# Tuning an antibody against a Lentibacter DUF1127 protein

The target is a DUF1127 domain-containing protein from Lentibacter, possibly just one domain of it. The binder is an antibody Fv, numbered sequentially along its heavy and light chains. All structures and outcomes here are computed predictions, untested by experiment.

Target sequence: MVNTMNYVVSTTSGALNDAIAELVGKAVSLVSNAAEAFALKREYRKTVSELSSLSGRELADLGLNRSSIHAAAFEAVYG

Starting design: VH: QVQLVQSGAEVKKPGASVKVSCKAFGYTFADHATHWVRQAPGQGLEWVGWIYDPDTIYNYAQKFQGRVTMTRDTSISTAYMELSRLRSDDTAVYYCARNYNNSDIFDIWGQGTMVTVSS VL: DIQMTQSPSSVSASVGDRVTIACRASESISNYLNWYQQRPGKAPQLLIYAASTLHSGVPSRFSGSGSGTDFTLTINSLQPEDFATYYCQQGYRSPLTFGGGTKLEIK

This is the structural model for those sequences.
């Protein structure tokens, strides 16, 4: 009966620990992914703001115009 | 025919807000930035800012930062300028202008909207 | 910021005269200089862009010249409808700036 109790306790304890570890890892991953996405979005908005402070001539010197600011900022941050 | 038609004259008290509209006709509104320029009585022209995309692509002159908001609704080809916390030195005619191919050349102007701020 | 200085602030001339209006930038703006005409009670209208290119529909008596810091608008054979205020504007660097204006009065 000791082996049966140890087997049941060991099997149940291992499955529960595995389930807890999986939940903790999933929560940590979700938080880390959200933080990274937020930082990238902030950097993207900053880049758009900086490009939007330029005149038409200044944008043209970079090979840009106002219609291409989003694409350029996206490539610079995410590309 | 290409034109910009602005909303009518406004009289406001200090501390109020005003929202001026500018409706475009005869061109693809979404392809051009819209600029706002003001002229106090008997004075010259002063650049206020521009709007291209209301979410992220706009720029305001530093003296209006925090008081001006520019928006546009491309479905009705209309740009808007809202100026808050009005004071007497905001009394001016406010013009909208098309930025031709986003070159900072203002080839089409609205008729102007007089905004008078008096107590 | 780039300051734009116009001179003179006003000028009186007769129909048929040649009038020259100056605009000076506080730093080089290459040829990124535009001219506007504003008749009394009206919105500004584009006359000249890129220092010397006439906008569509502008009479050939108007011409622009200059590059760098010194620019001129010339009206040959002044007409009664040319009674207006004239503004220069730089498109070289944000913030965009205008000259103080030159009021042209017809004698």

The site is mostly helical and lies between target Arg45 and His70. Initially, heavy CDR-H2 meets target Ser52, Arg66, Ser67, Ile69 and His70, while CDR-H3 reaches Gly56 and Arg66. The light chain covers target Ser53, Ser55, Arg57 and Glu58.

Each mutant is built on and compared with the reference, meaning the best design so far.

## 1. How does heavy Y52A with I57F compare with the reference?

Prediction: Binding is likely greatly impaired.

Heavy Tyr52 rests against target Arg66 and Ser67, and heavy Ile57 against target Ile69 and His70. The mutant has no reliable modelled placement. Alanine may leave a gap and phenylalanine may crowd the helix, but their effects cannot be separated.

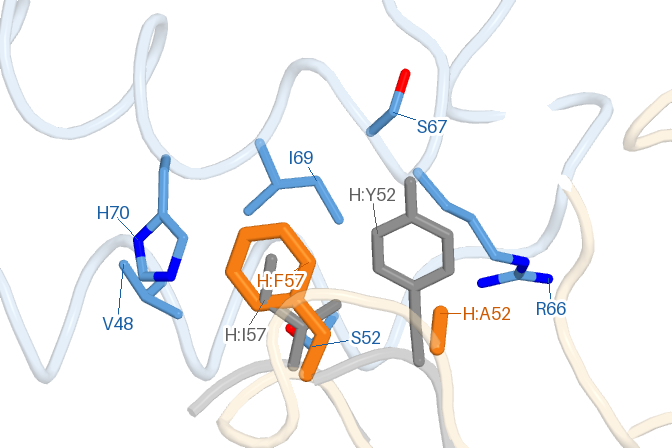
Heavy Y52A and I57F near target Arg66, Ser67, Ile69 and His70, with old side chains gray, new ones orange and target residues blue. In every panel, a dashed line is a polar contact in that particular model; the text counts only contacts that most of the models share.

## 2. Heavy A33Q with T56Y: good idea or bad idea?

Prediction: Bad idea; modelled binding drops.

Heavy Ala33 grazes target Arg66, while heavy Thr56 touches and hydrogen-bonds to target His70. Both replacements are larger, so crowding is plausible, though the mutant's binding geometry is too uncertain to tell.

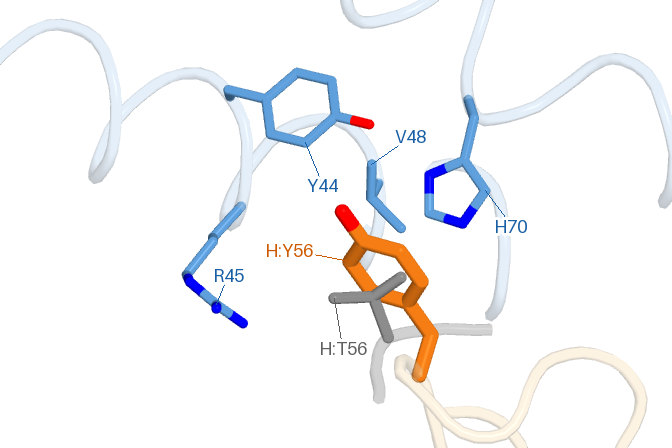
Heavy T56Y laid onto the earlier pose, near target Tyr44, Arg45, Val48 and His70.

## 3. Could light G91Q with Y92L give a tighter hold?

Prediction: No, a looser hold is expected.

Light Tyr92 lies against target Arg57 and bonds through its backbone to Ser55 and Arg57, which light Gly91 only brushes. No dependable complex emerges. Losing an aromatic ring beside arginine could matter, as could the added glutamine.

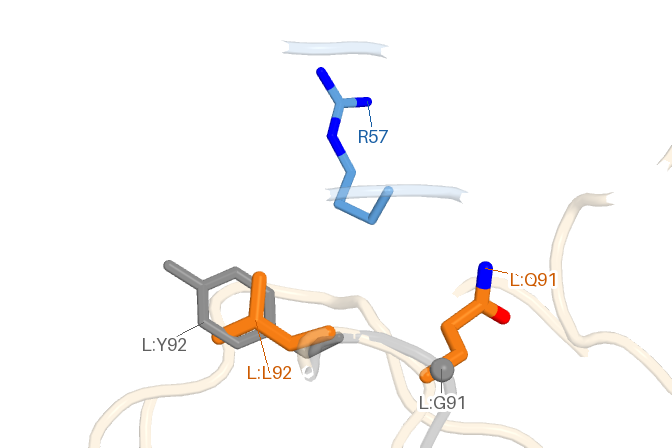
Light G91Q and Y92L beside target Arg57.

## 4. Is heavy I57Y beneficial, detrimental or neutral?

Prediction: Strongly detrimental.

With tyrosine replacing the isoleucine that meets target Ile69 and His70, the antibody cannot be placed with confidence. Both mutants with a ring here fare very poorly, suggesting a space suited to a compact hydrophobic side chain.

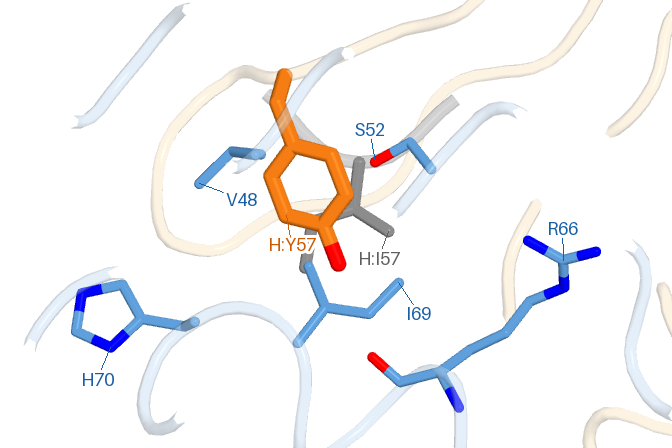
Heavy I57Y among target Val48, Ser52, Ile69 and His70.

## 5. Would you keep heavy N102D or drop it?

Prediction: Keep it; computed binding improves.

Heavy Asn102 already contacts target Arg66 and hydrogen-bonds to it through its own backbone. Aspartate retains both interactions and adds a salt bridge, a bond to that arginine's backbone and contact with target Asn65. A negative charge in nearly the same shape probably explains the gain. This mutant becomes the reference.

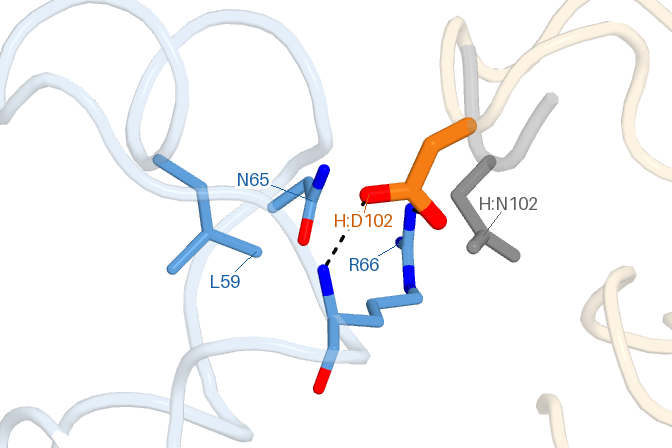
Heavy N102D with target Leu59, Asn65 and Arg66.

## 6. What is expected of heavy N59D with D102S?

Prediction: Binding is likely impaired relative to the reference.

Heavy residue 59 shifts its contact from target Ser52 to Ser53. Heavy Ser102 loses aspartate's bonds to target Arg66 and merely skims Gly56 and Arg57. The missing salt bridge is a reasonable suspect, although N59D may contribute.

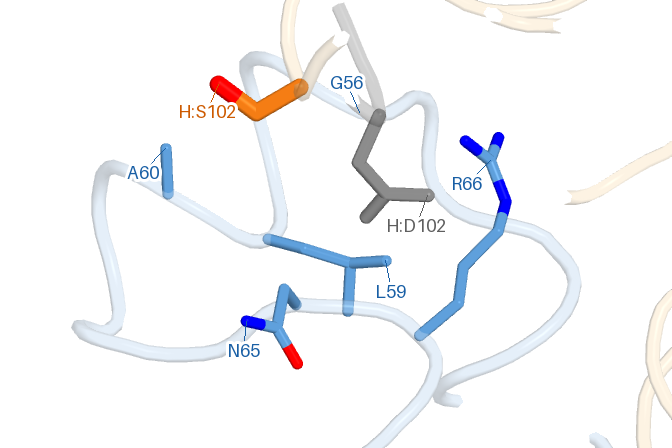
Heavy D102S near target Gly56, Asn65 and Arg66.

## 7. Is heavy I105T a good or bad idea for binding?

Prediction: A bad idea; expected affinity falls.

Neither side chain touches the target steadily. Yet heavy Asp102 loses its packing against target Asn65 and Arg66 and its bond to the Arg66 backbone. Heavy Ile105 may therefore help hold CDR-H3 in shape.

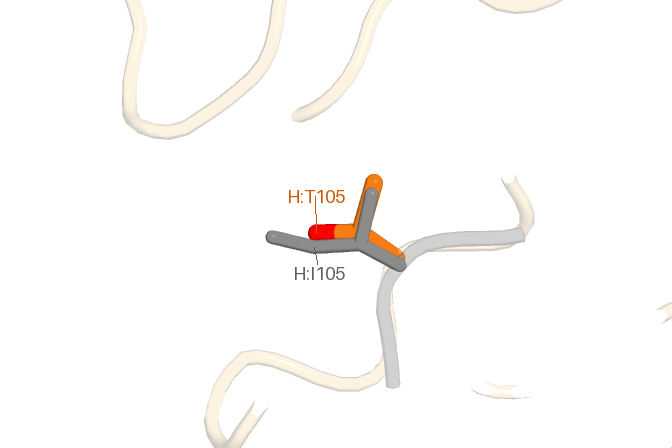
Heavy I105T, with no target residue close enough to draw.

## 8. Could heavy D104N tighten the antibody's grip?

Prediction: No, the modelled grip is far looser.

Heavy Asp104 forms a salt bridge with target Arg66 and a hydrogen bond to the Gly56 backbone. Asparagine is similar in size but neutral, and leaves the bound arrangement uncertain. The charge appears to be important.

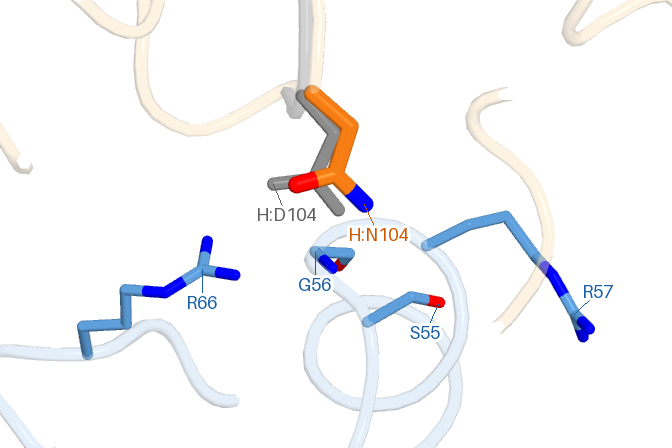
Heavy D104N laid onto the earlier pose, beside target Ser55, Gly56, Arg57 and Arg66.

## 9. Which label fits heavy P54D with light N31S: beneficial, detrimental or neutral?

Prediction: Beneficial.

Neither position makes lasting contact with the target before or after, so contacts do not explain the gain, and neither mutation can take sole credit. Both carry forward into the new reference.

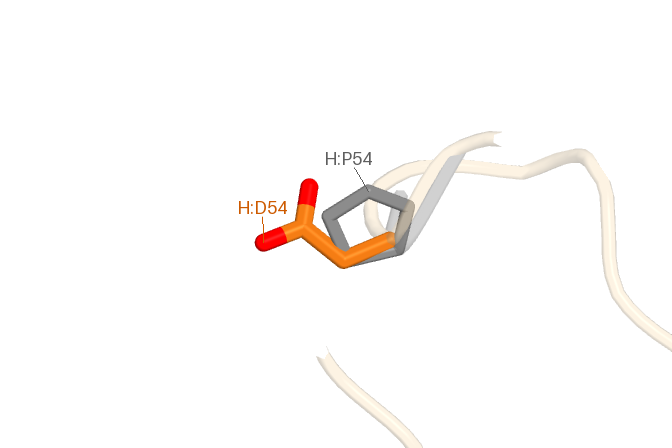
Heavy P54D, with no target residue within drawing range.

## 10. Would you keep or drop heavy Y52F with D102R?

Prediction: Drop it; predicted binding suffers.

Heavy Phe52 preserves tyrosine's contacts with target Arg66 and Ser67. Heavy Arg102 retains only the contact with target Asn65, losing those with Arg66. Repulsion between the arginines seems likely, though the pair does not isolate it.

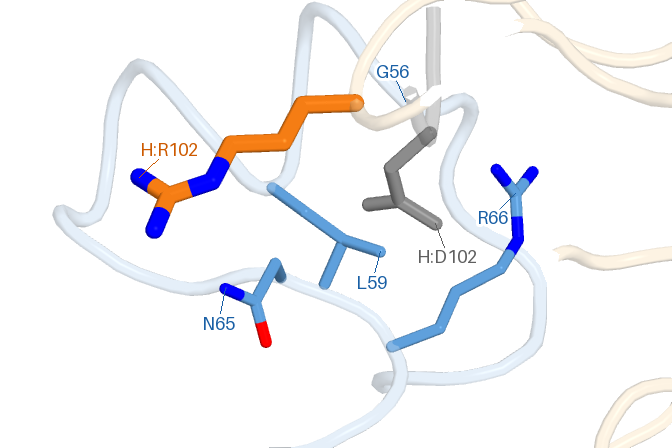
Heavy D102R near target Gly56, Leu59, Asn65 and Arg66.

## 11. How does light Y92T fare against the reference?

Prediction: Binding is likely impaired.

Threonine keeps the backbone bond to target Ser55 but gives up tyrosine's bond and packing with Arg57. Light Ser94 also loses its bond to target Ser53. A new hydrogen bond from light Tyr32 to target Arg57 apparently cannot compensate.

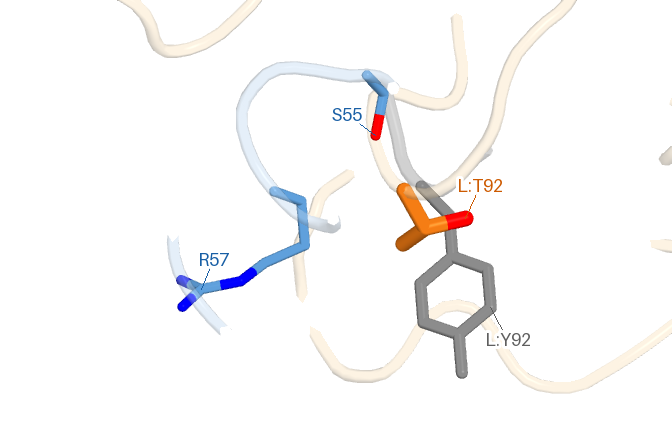
Light Y92T beside target Ser55 and Arg57.

## 12. Heavy H35K: good idea or bad idea?

Prediction: Bad idea; computed binding drops sharply.

Heavy His35 makes only glancing contact with target Arg66, and the lysine mutant yields no trustworthy placement. A long, positive side chain may repel that arginine or disturb the antibody's packing around it.

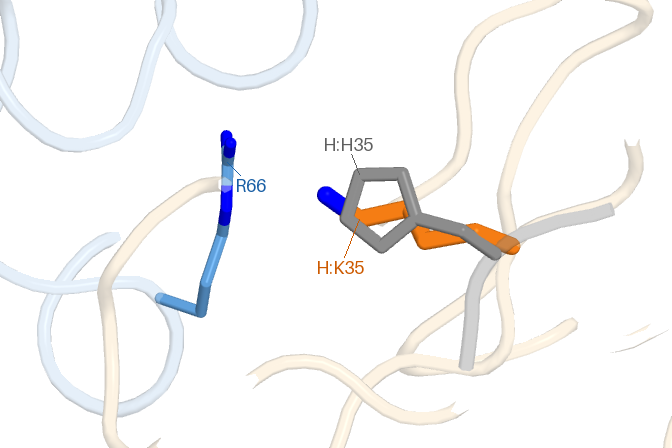
Heavy H35K beside target Arg66.

## 13. Could light Y32K with Y92T strengthen the hold?

Prediction: No, a much weaker hold is expected.

Both tyrosines lean on target Arg57, and without them the complex is poorly defined. Since Y92T alone costs less, Y32K appears to add damage, perhaps by putting positive charge where a ring meets the arginine.

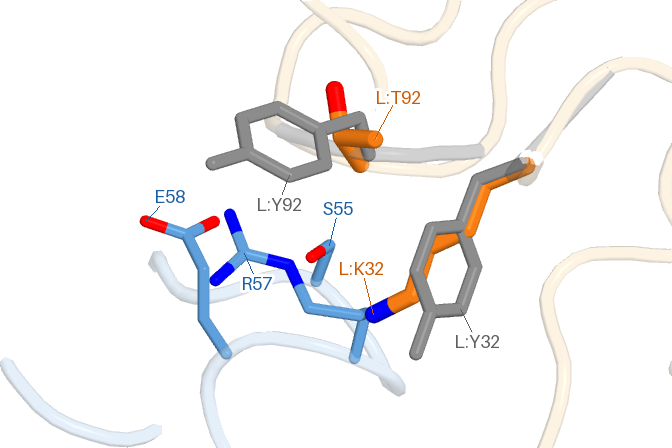
Light Y32K and Y92T laid onto the earlier pose, near target Ser55, Arg57 and Glu58.

## 14. Would you call light G91H beneficial, detrimental or neutral?

Prediction: Neutral.

Like glycine, histidine scarcely reaches target Ser55 and Arg57. Heavy Asp102 picks up a backbone bond to target Arg66, with no clear overall benefit. The larger residue seems tolerated, but the reference keeps glycine.

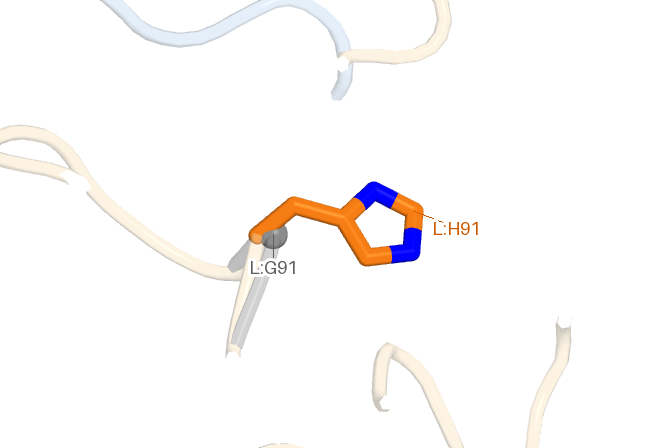
Light G91H, with no target residue near enough to show.

## 15. Should heavy D102F be kept or dropped?

Prediction: Dropped; modelled binding suffers.

Phenylalanine lies against target Asn65, Arg66 and Ser67, and its backbone bonds to Arg66. However, aspartate's salt bridge and its bond to the target backbone disappear. Broader packing seems a poor substitute for complementary charge here.

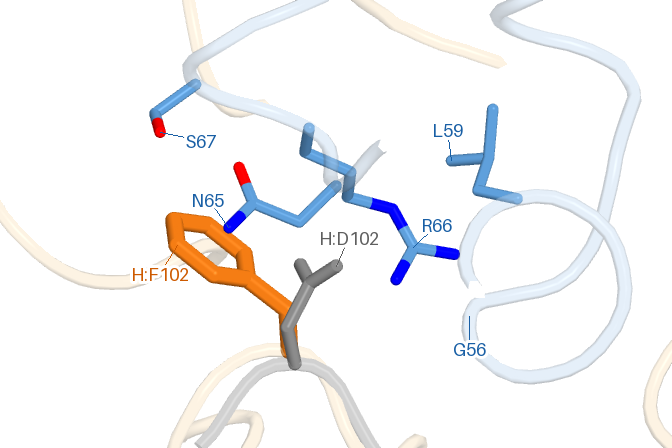
Heavy D102F near target Asn65, Arg66 and Ser67.

## 16. What binding outcome is expected for heavy T56G?

Prediction: Likely improved relative to the reference.

Glycine trades threonine's hydrogen bond and packing with target His70 for a backbone bond to target Ser52. Neighbouring heavy Asp55 now touches that histidine and gains a salt bridge and backbone bond to target Arg45. Glycine's flexibility may let the loop settle differently. This mutant becomes the reference.

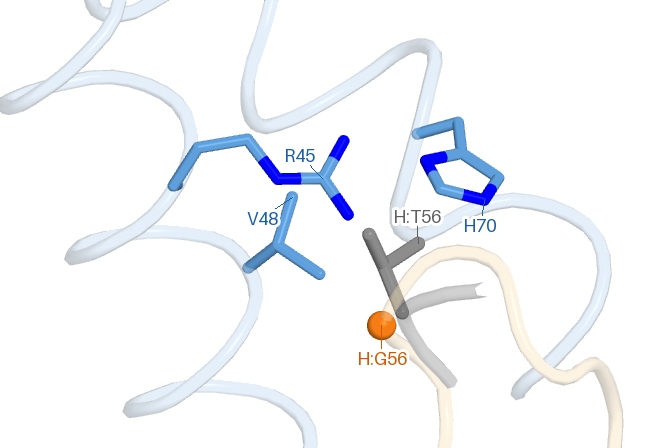
Heavy T56G with target Arg45, Val48 and His70.

## 17. Is heavy D53F a good idea or a bad one?

Prediction: A bad one; expected affinity falls.

Heavy Asp53 hydrogen-bonds to target His70, whereas phenylalanine finds no consistent partner. Heavy Asp55 also loses its backbone bond to target Arg45, suggesting that the disturbance spreads along the loop.

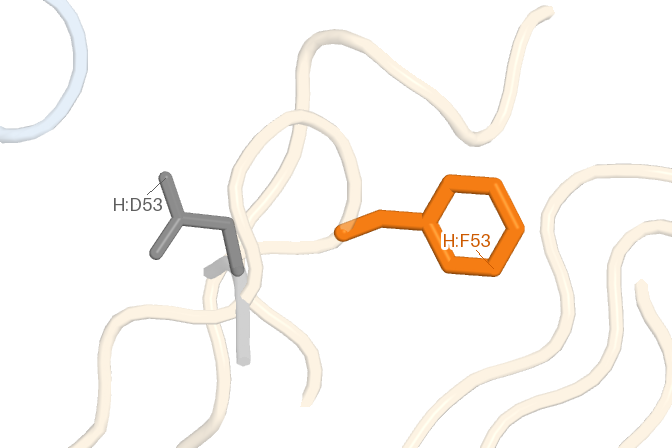
Heavy D53F, with the old binder laid onto the new pose and no target residue close enough to draw.

## 18. Could heavy N99D give a tighter hold?

Prediction: No, the computed hold stays similar.

Aspartate turns a marginal contact with target Arg66 into another salt bridge. Meanwhile, light Ser94 loses its contacts with target Ser53, Ser55 and Glu58. Gain and loss may cancel, and the reference is unchanged.

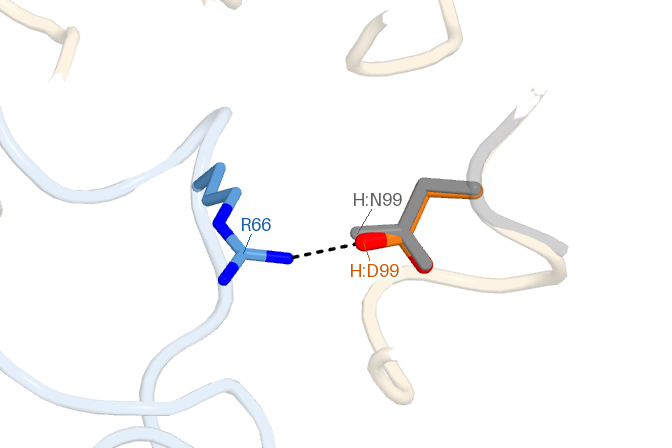
Heavy N99D beside target Arg66.

## What this target wants from a binder

The best design is mutant 16, carrying heavy P54D, T56G and N102D plus light N31S. It is predicted to bind far better than the start, with a confidently modelled interface.

Final design: VH: QVQLVQSGAEVKKPGASVKVSCKAFGYTFADHATHWVRQAPGQGLEWVGWIYDDDGIYNYAQKFQGRVTMTRDTSISTAYMELSRLRSDDTAVYYCARNYNDSDIFDIWGQGTMVTVSS VL: DIQMTQSPSSVSASVGDRVTIACRASESISSYLNWYQQRPGKAPQLLIYAASTLHSGVPSRFSGSGSGTDFTLTINSLQPEDFATYYCQQGYRSPLTFGGGTKLEIK

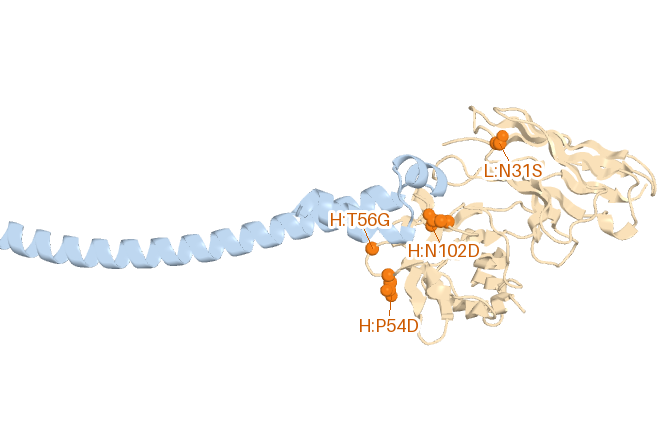
The final complex, with the target pale blue, the binder pale orange and side chains that differ from the start as orange spheres.

The predictions favor surrounding target Arg66 with acids at heavy 102 and 104, alongside the rings of heavy Trp50 and Tyr52. A further acid at heavy 99 brings no clear gain. Around target Arg57, they favor retaining aromatic light Tyr32 and Tyr92, with light Ser94 bonding to nearby target Ser53 and Glu58.

In heavy CDR-H2, the preferred arrangement has Asp53 bonding to target His70, compact Ile57 against target Ile69, and Gly56 apparently letting Asp55 reach target Arg45.

The predictions discourage positive charge near target Arg57 or Arg66, rings at heavy 53, 57 or 102, and neutralizing heavy Asp104. They also favor keeping hydrophobic heavy Ile105, which seems to support the interface without steadily touching the target.